Target: TfoX/Sxy family protein from Pseudomonadota.

Target sequence: MTPSTEYTEYVLEFLEPIGPVRTGRFFGGVGISYGAVQFAMIMGNSLYFAVDEGSRKKYEQAGMQPFSYMTKKGRIHVRRYFELPEDILADSEQLRLWARESMQVASKTKQSDKPVNQPRLKQRVG

Starting nanobody (VHH) sequence: EVQLVESGGRLVRTGGSLRLSCAASGDTFRIYRTGWFRQAPGKEREVVAEIAGAPEMIWHADFVKGRFTISRDNAKNTVYLQMNSLKPEDTAVYYCAANLNELNLAGFDHWGQGTQVTVSS

Computed backbone of the complex, before any changes:
């Protein structure tokens, strides 16, 4: 599951023209962000982009699968992250478009995610 | 603010089992992921396991090879590390840590004080 340094550098070279990305540890892999938004991750030697209900369709149509991992209770699919098609990674214009979409998705998902025990925001005065 | 308190560390014999607890208090609704780390004397701190709840993600470092299991009890705001088949090399101070912002890739923002686990021959 740990990405190779070589694969991580390879991915970052393709992402460099999009702008300043940052990397960090994320669940045994590498999280990738643009500004304050994590839009991608590397797990093993595969690159995944954040998706939502609307954007997921084109990943599925390209035959991509969600990130998954094995637990004692079975395989868990993380449908928020789908593998990026290799032909998209290799096409700089398409990569820019898909990355920008993923950044927008990740920003919206963050705003809508709540921890299970989180009370709703109820304050109007501040 | 979030506060984390570890408990459960003690001396155990090789082959034994131990469960560590990480109790969270304060603004616990802000916690997006929790991790267990350990640091043995003279060694760098290393990540042992991580868990998040929305969506659920769980990961364990290879060196614990199914011996350790991270879990969470949302009702108690507590994350556990079940440690089985303990070895002397598992001797370390174990820390829990929380990330309040999934976008902070530098890692974890809040840390507990640590709990000592010592595994004897």
């Amino acid at each position: 599951m740990t990405p190779s340094t070589e694969y991580t550098e390879y991915v970052l070279e393709f992402l460099e023209p999009i702008g300043p990305v940052r990397t960090g540890r994320f669940f045994g892999g590498v999280g990738i962000s643009y500004g304050a938004v994590q839009f991608a991750m590397i797990m093993g030697n595969s690159l995944y982009f954040a998706v939502d209900e609307g954007s997921r369709k084109k990943y599925e149509q390209a035959g991509m699968q969600p990130f998954s991992y094995m637990t004692k209770k079975g395989r868990i699919h993380v449908r928020r992250y789908f593998e990026l098609p290799e032909d998209i990674l290799a096409d700089s214009e398409q990569l820019r478009l898909w990355a920008r979409e993923s950044m927008q998705v990740a920003s919206k998902t963050k705003q809508s995610d709540k921890p299970v025990n989180q009370p709703r925001l109820k304050q109007r005065v501040g | 603010e979030v506060q984390l308190v570890e408990s459960g560390g003690r001396l155990v014999r090789t082959g034994g089992s131990l469960r560590l607890s990480c109790a969270a208090s304060g603004d616990t609704f802000r916690i997006y992921r929790t991790g267990w780390f350990r640091q043995a004397p003279g060694k760098e701190r290393e990540v042992v396991a991580e868990i998040a709840g929305a969506p659920e993600m769980i990961w364990h470092a290879d060196f614990v090879k199914g011996r350790f299991t991270i879990s969470r009890d949302n009702a108690k705001n507590t994350v556990y590390l079940q440690m089985n088949s303990l070895k002397p090399e598992d001797t370390a101070v174990y820390y829990c840590a929380a990330n309040l912002n999934e976008l902070n890739l530098a890692g974890f923002d809040h840390w507990g004080q640590g709990t000592q686990v010592t595994v004897s021959s």

All structures and binding outcomes here are computational predictions, not measurements.

## Round 1: position 33

The CDR1 substitution p.Arg33Ser came out far behind the starting design in the prediction. Binder Arg33 had hydrogen-bonded to the backbone of target Arg25 and lain against Phe26 and Phe27. With serine, probably too short to do either, no reliable binding mode emerged.

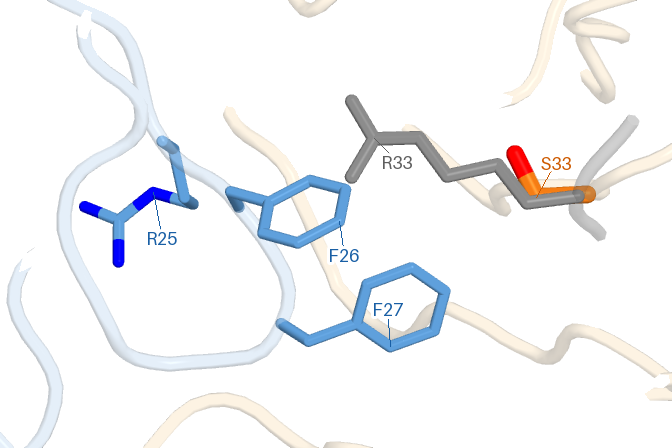
The p.Arg33Ser site, with the old side chain in gray, the new one in orange, and target Arg25, Phe26 and Phe27 in blue. These views use one predicted model apiece and draw its polar contacts as dashes; the discussion ignores those that don't recur across predictions.

## Round 2: position 59

With p.Trp59Leu in CDR2, the nanobody was expected to be a much weaker binder. The tryptophan had covered target Phe27 and Gly28, whereas the leucine variant could not be placed with confidence. A broad, flat ring may suit this loop, where glycine leaves the backbone accessible.

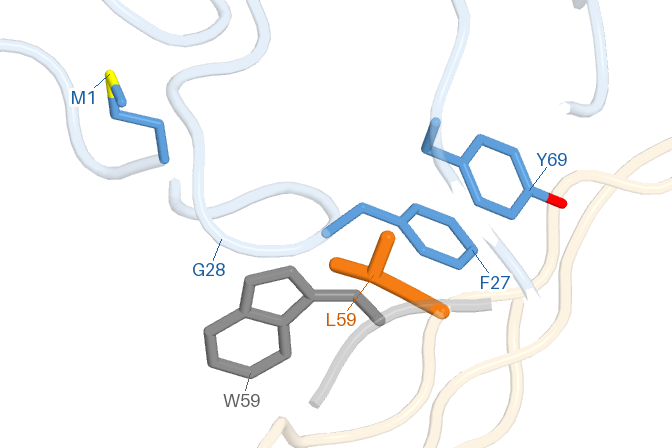
The p.Trp59Leu site with target Phe27, Gly28 and Tyr69.

## Round 3: positions 51 and 105

The pair p.Ile51Met + p.Leu105Asn fell behind the starting design in the prediction. Either residue at binder position 51 only grazed target Phe27. In CDR3, Leu105 had rested on target Thr23, Gly31, Ile32 and Ser33, but asparagine merely brushed Ala36 in a shifted pose. Lost nonpolar packing was a plausible cause, although neither substitution was tested alone.

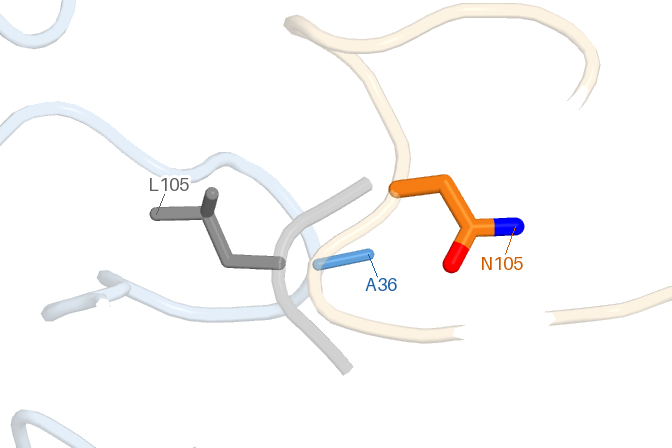
The p.Leu105Asn site with target Ala36, the old binder superposed on the new pose.

## Round 4: position 52

The CDR2 substitution p.Ala52Met came out ahead in the prediction and became the current lead. Alanine had reached only target Phe27, while the longer, flexible methionine also met Phe26. Fuller coverage of this aromatic pair apparently outweighed the contacts lost as the pose moved, those of binder Phe29 with target Pro115 and Gln118 and of binder Leu103 with target Gln38.

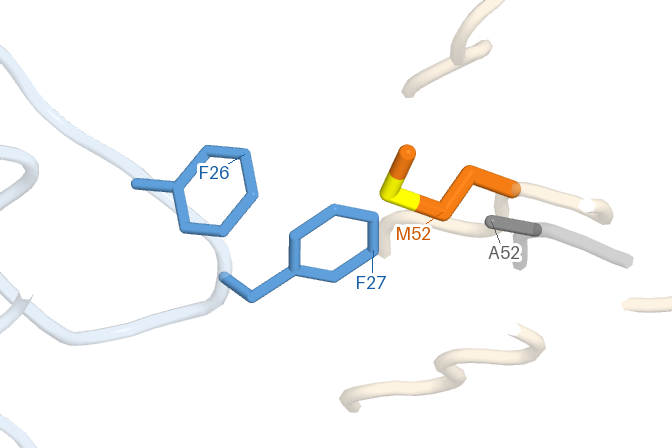
The p.Ala52Met site with target Phe26 and Phe27.

## Round 5: position 59

The prediction put p.Trp59Val far behind the current lead. Valine retained contact with target Phe27 but not Gly28, and the nanobody repositioned, gaining a backbone hydrogen bond between its Gly107 and target Arg25. Together with the leucine result, this suggested that smaller aliphatic groups could not replace the indole ring.

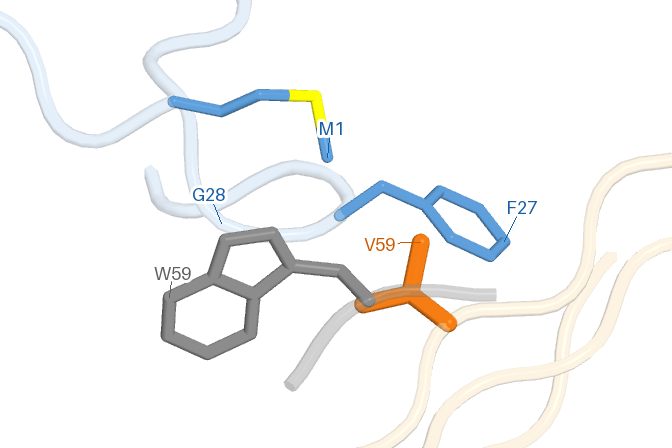
The p.Trp59Val site with target Met1, Phe27 and Gly28.

## Round 6: positions 33 and 58

A much weaker binder was expected from p.Arg33Phe + p.Ile58Leu. In the current lead, Arg33 bonded to the backbone of target Arg25, while binder Ile58 held target Tyr69 through packing and a backbone hydrogen bond. The variant gave no dependable pose. Phenylalanine's side chain cannot donate arginine's hydrogen bond, but the leucine may also have contributed.

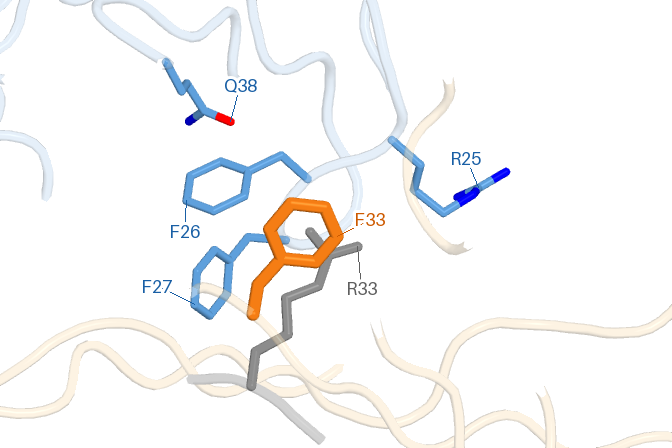
The p.Arg33Phe site with target Arg25, Phe26, Phe27 and Gln38.

## Round 7: positions 50 and 57

In CDR2, p.Glu50Ile + p.Met57Trp finished far behind in the prediction. Binder Glu50 had hydrogen-bonded to the backbone of target Phe27, and binder Met57 had nestled among target Phe26, Phe27, Phe67 and Val78. The variant's placement was uncertain. Removing the polar bond, crowding the hydrophobic cluster, or both could have been responsible.

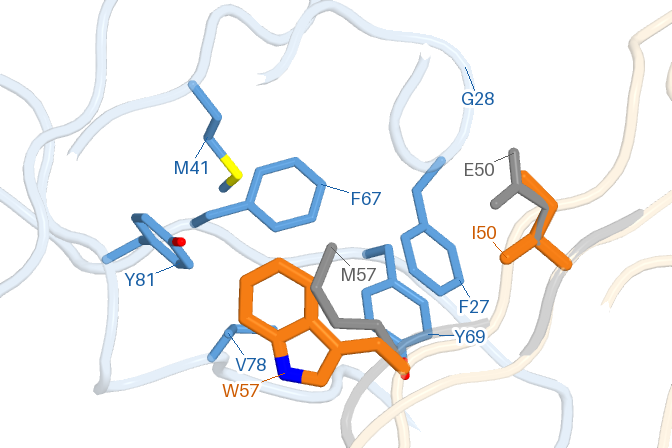
The p.Glu50Ile + p.Met57Trp variant superposed on the earlier pose, with target Phe27, Met41, Phe67 and Val78.

## Round 8: position 51

The p.Ile51Val variant came out about level in the prediction and was not retained. Valine, like isoleucine, scarcely reached target Phe27, consistent with a minor interface role. The pose shifted, parting binder Leu103 from target Lys110 and binder Leu105 from target Gln38 without evident cost.

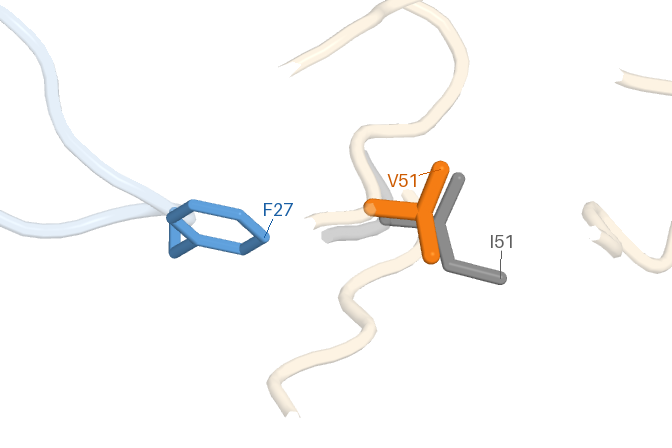
The p.Ile51Val site with target Phe27.

## Round 9: position 105

The substitution p.Leu105Phe was expected to give a stronger binder and joined Met52 in the current lead. Leucine had contacted target Ile32, Ser33 and Gln38, and in the adjusted pose phenylalanine kept only Gln38. The contacts did not explain the gain.

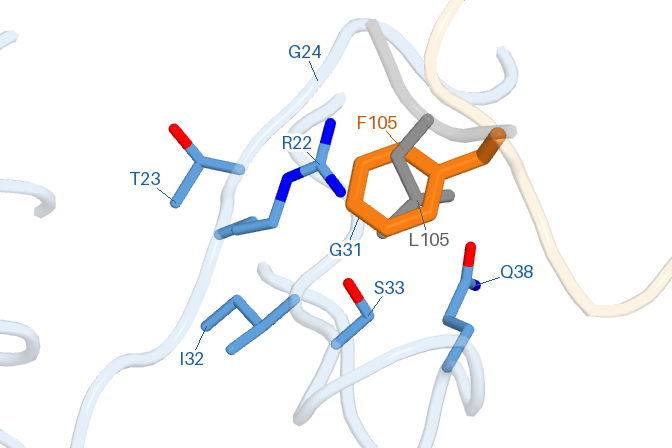
The p.Leu105Phe site with target Ile32, Ser33 and Gln38.

## Round 10: position 32

In CDR1, p.Tyr32Val came out behind the current lead in the prediction. Tyrosine had skimmed target Lys110 and Asp113, whereas valine found no steady partner. Binder Phe29 also left target Pro119 as the pose changed, suggesting a looser fit against the target's C-terminal segment.

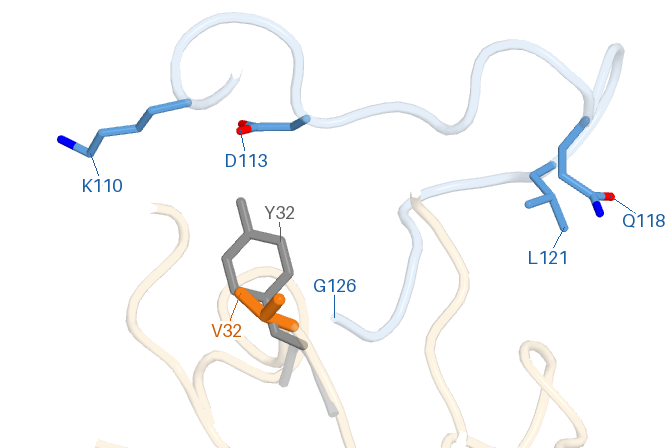
The p.Tyr32Val site with target Lys110, Asp113 and Gln118.

## Round 11: positions 56 and 106

The pair p.Glu56Arg + p.Ala106Phe moved ahead in the prediction, and both were carried forward. Binder Arg56 preserved the backbone hydrogen bond to target Tyr69 and added packing against Ile76. Binder Ala106 had lacked a steady contact, but in the new pose phenylalanine spread over target Thr23, Gly24, Gly31, Ile32, Ser33 and Gln38. These glycine-containing strands plausibly offered room for a ring, although the two substitutions' contributions were not separated.

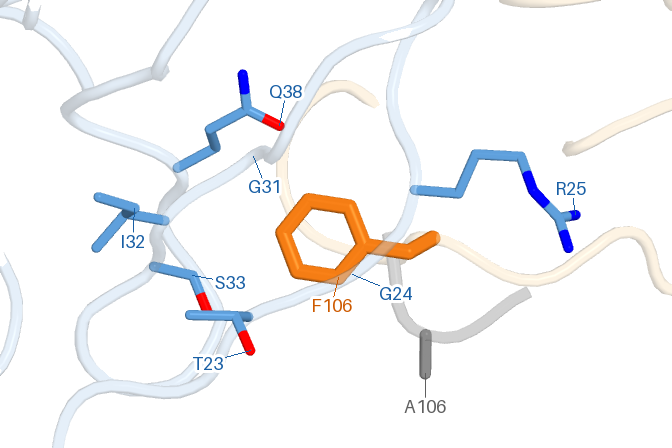
The p.Ala106Phe site with target Thr23, Gly24, Gly31, Ile32, Ser33 and Gln38.

## Round 12: position 32

Applied to the updated lead, p.Tyr32Val was expected to yield a stronger binder and was kept. Tyrosine had leaned on target Lys114, whereas valine met Gln111 and formed a backbone-to-backbone hydrogen bond with Asp113. Binder Ile31 also paired with that backbone, and binder Met52 reached target Gln111. The smaller, β-branched residue may have allowed strand-like pairing. The contrast with round 10 indicated that its benefit depended on binder Arg56, Phe106 or both.

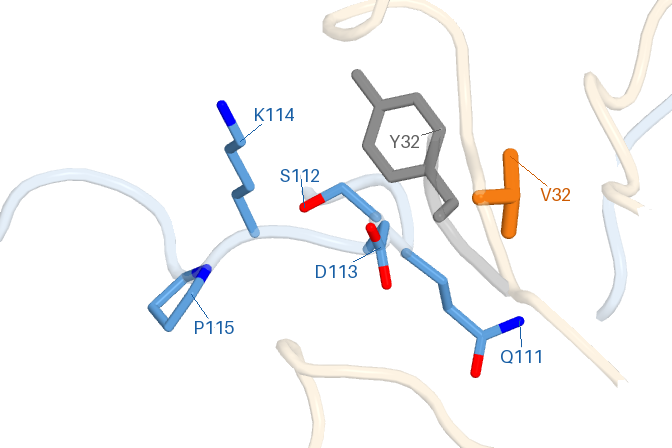
The p.Tyr32Val site with target Gln111, Asp113 and Lys114.

## Round 13: position 53

The prediction placed p.Gly53Ile behind the current lead. This CDR2 glycine had made backbone-to-backbone hydrogen bonds with target Ser112 and Asp113. Isoleucine held no lasting contact, and binder Ile31 and Val32 lost contacts with target Asp113 and Gln111, respectively. Added bulk probably kept the backbones apart.

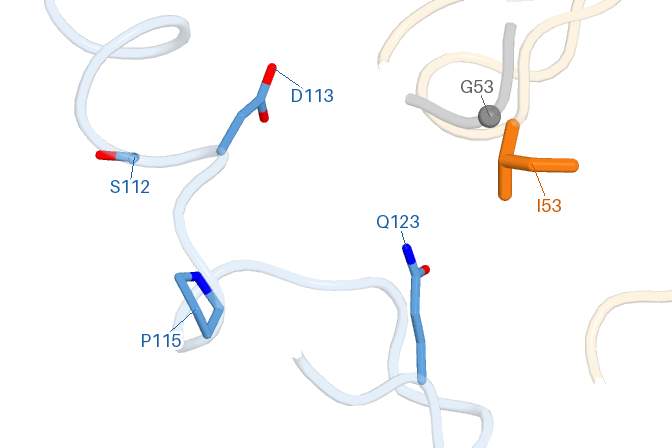
The p.Gly53Ile site with target Ser112, Asp113 and Pro115.

## Round 14: position 101

With p.Asn101Ile in CDR3, a weaker binder was expected. Asparagine had no consistent target partner, while isoleucine packed against target Lys114. However, the pose shifted, separating binder Ile31 from target Asp113 and binder Val32 from target Gln111. The new contact seemingly came at the expense of more useful ones.

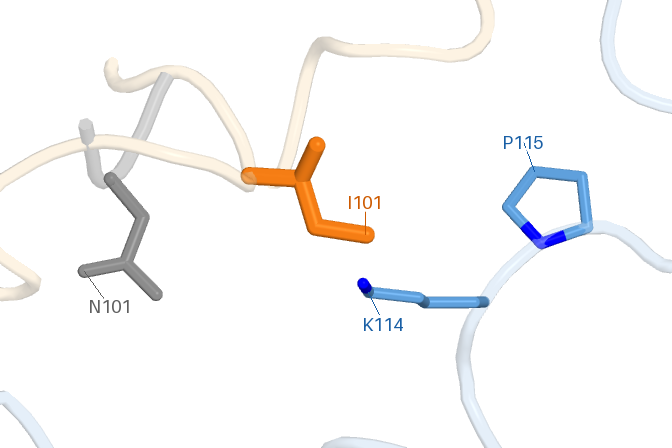
The p.Asn101Ile site with target Lys114 and Pro115, the old binder superposed on the new pose.

## Round 15: positions 33 and 54

The combination p.Arg33Phe + p.Ala54Gly came out far behind in the prediction. Binder Arg33 had engaged target Arg25, Phe26 and Phe27, and the backbone of binder Ala54 had paired with that of target Ser112. As with every variant lacking Arg33, no reliable pose was obtained, although extra flexibility from glycine could also have mattered.

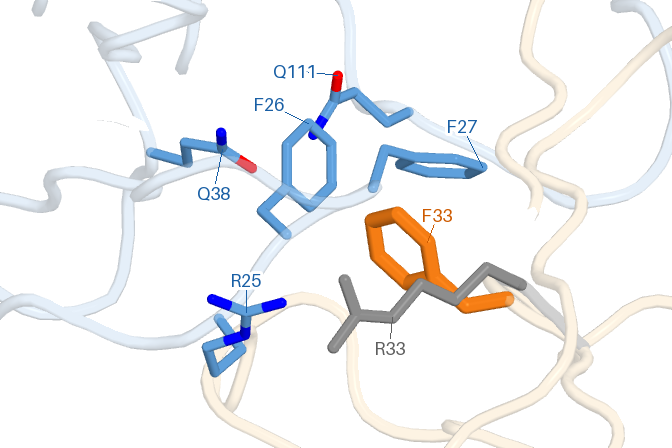
The p.Arg33Phe site with target Arg25, Phe26 and Phe27, the variant superposed on the earlier pose.

## Round 16: position 55

The CDR2 variant p.Pro55Asn was expected to be a far weaker binder than the current lead. Proline had sat against target Val78, Arg80 and Gln111. Asparagine kept only Arg80, adding a hydrogen bond to it, while binder Ile31 and Val32 lost their backbone bonds to target Asp113. Proline's rigid ring may have both supplied packing and shaped the loop.

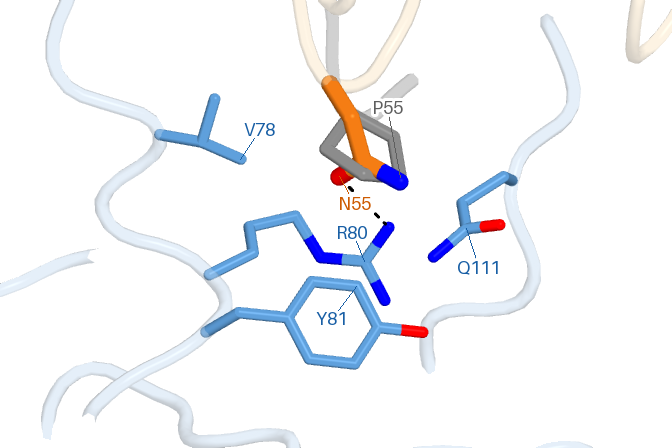
The p.Pro55Asn site with target Val78, Arg80 and Gln111.

## Final design and target preferences

The best design came from round 12 and carried p.Tyr32Val + p.Ala52Met + p.Glu56Arg + p.Leu105Phe + p.Ala106Phe. It came out far ahead of the starting nanobody in the prediction, with a confidently modelled interface.

Final sequence: EVQLVESGGRLVRTGGSLRLSCAASGDTFRIVRTGWFRQAPGKEREVVAEIMGAPRMIWHADFVKGRFTISRDNAKNTVYLQMNSLKPEDTAVYYCAANLNELNFFGFDHWGQGTQVTVSS

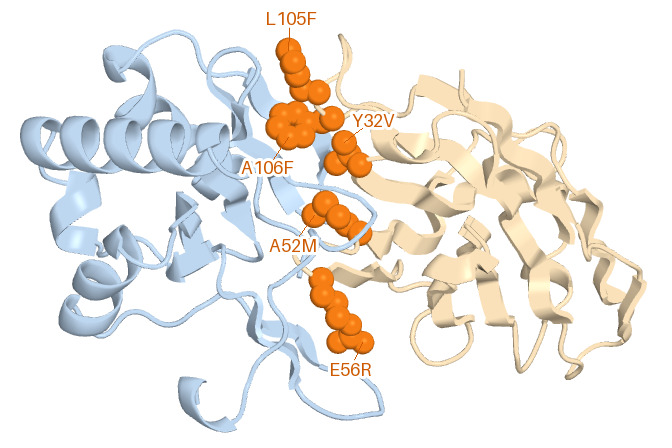
The final complex, with the target in pale blue, the binder in pale orange, and side chains differing from the start as orange spheres.

The predictions favored a binder that surrounded target Phe26 and Phe27, using flexible, hydrophobic Met52 and Met57, the large ring of Trp59, and hydrogen bonds from Arg33 and Glu50 to the target backbone. Binder Pro55, Arg56 and Ile58 extended this surface over target Tyr69, Ile76, Val78 and Arg80. In CDR3, aromatic residues were favored at 105 and, jointly with Arg56, at 106. With these present, compact Val32 and Gly53 suited backbone pairing with target Ser112 and Asp113.

The predictions disfavored shortening binder Arg33, placing aliphatic residues at 59, adding bulk at 53, and exchanging Glu50 and Met57 together for isoleucine and tryptophan. They also argued against gaining a local contact, as binder Asn55 and Ile101 did, while surrendering backbone bonds to target Asp113.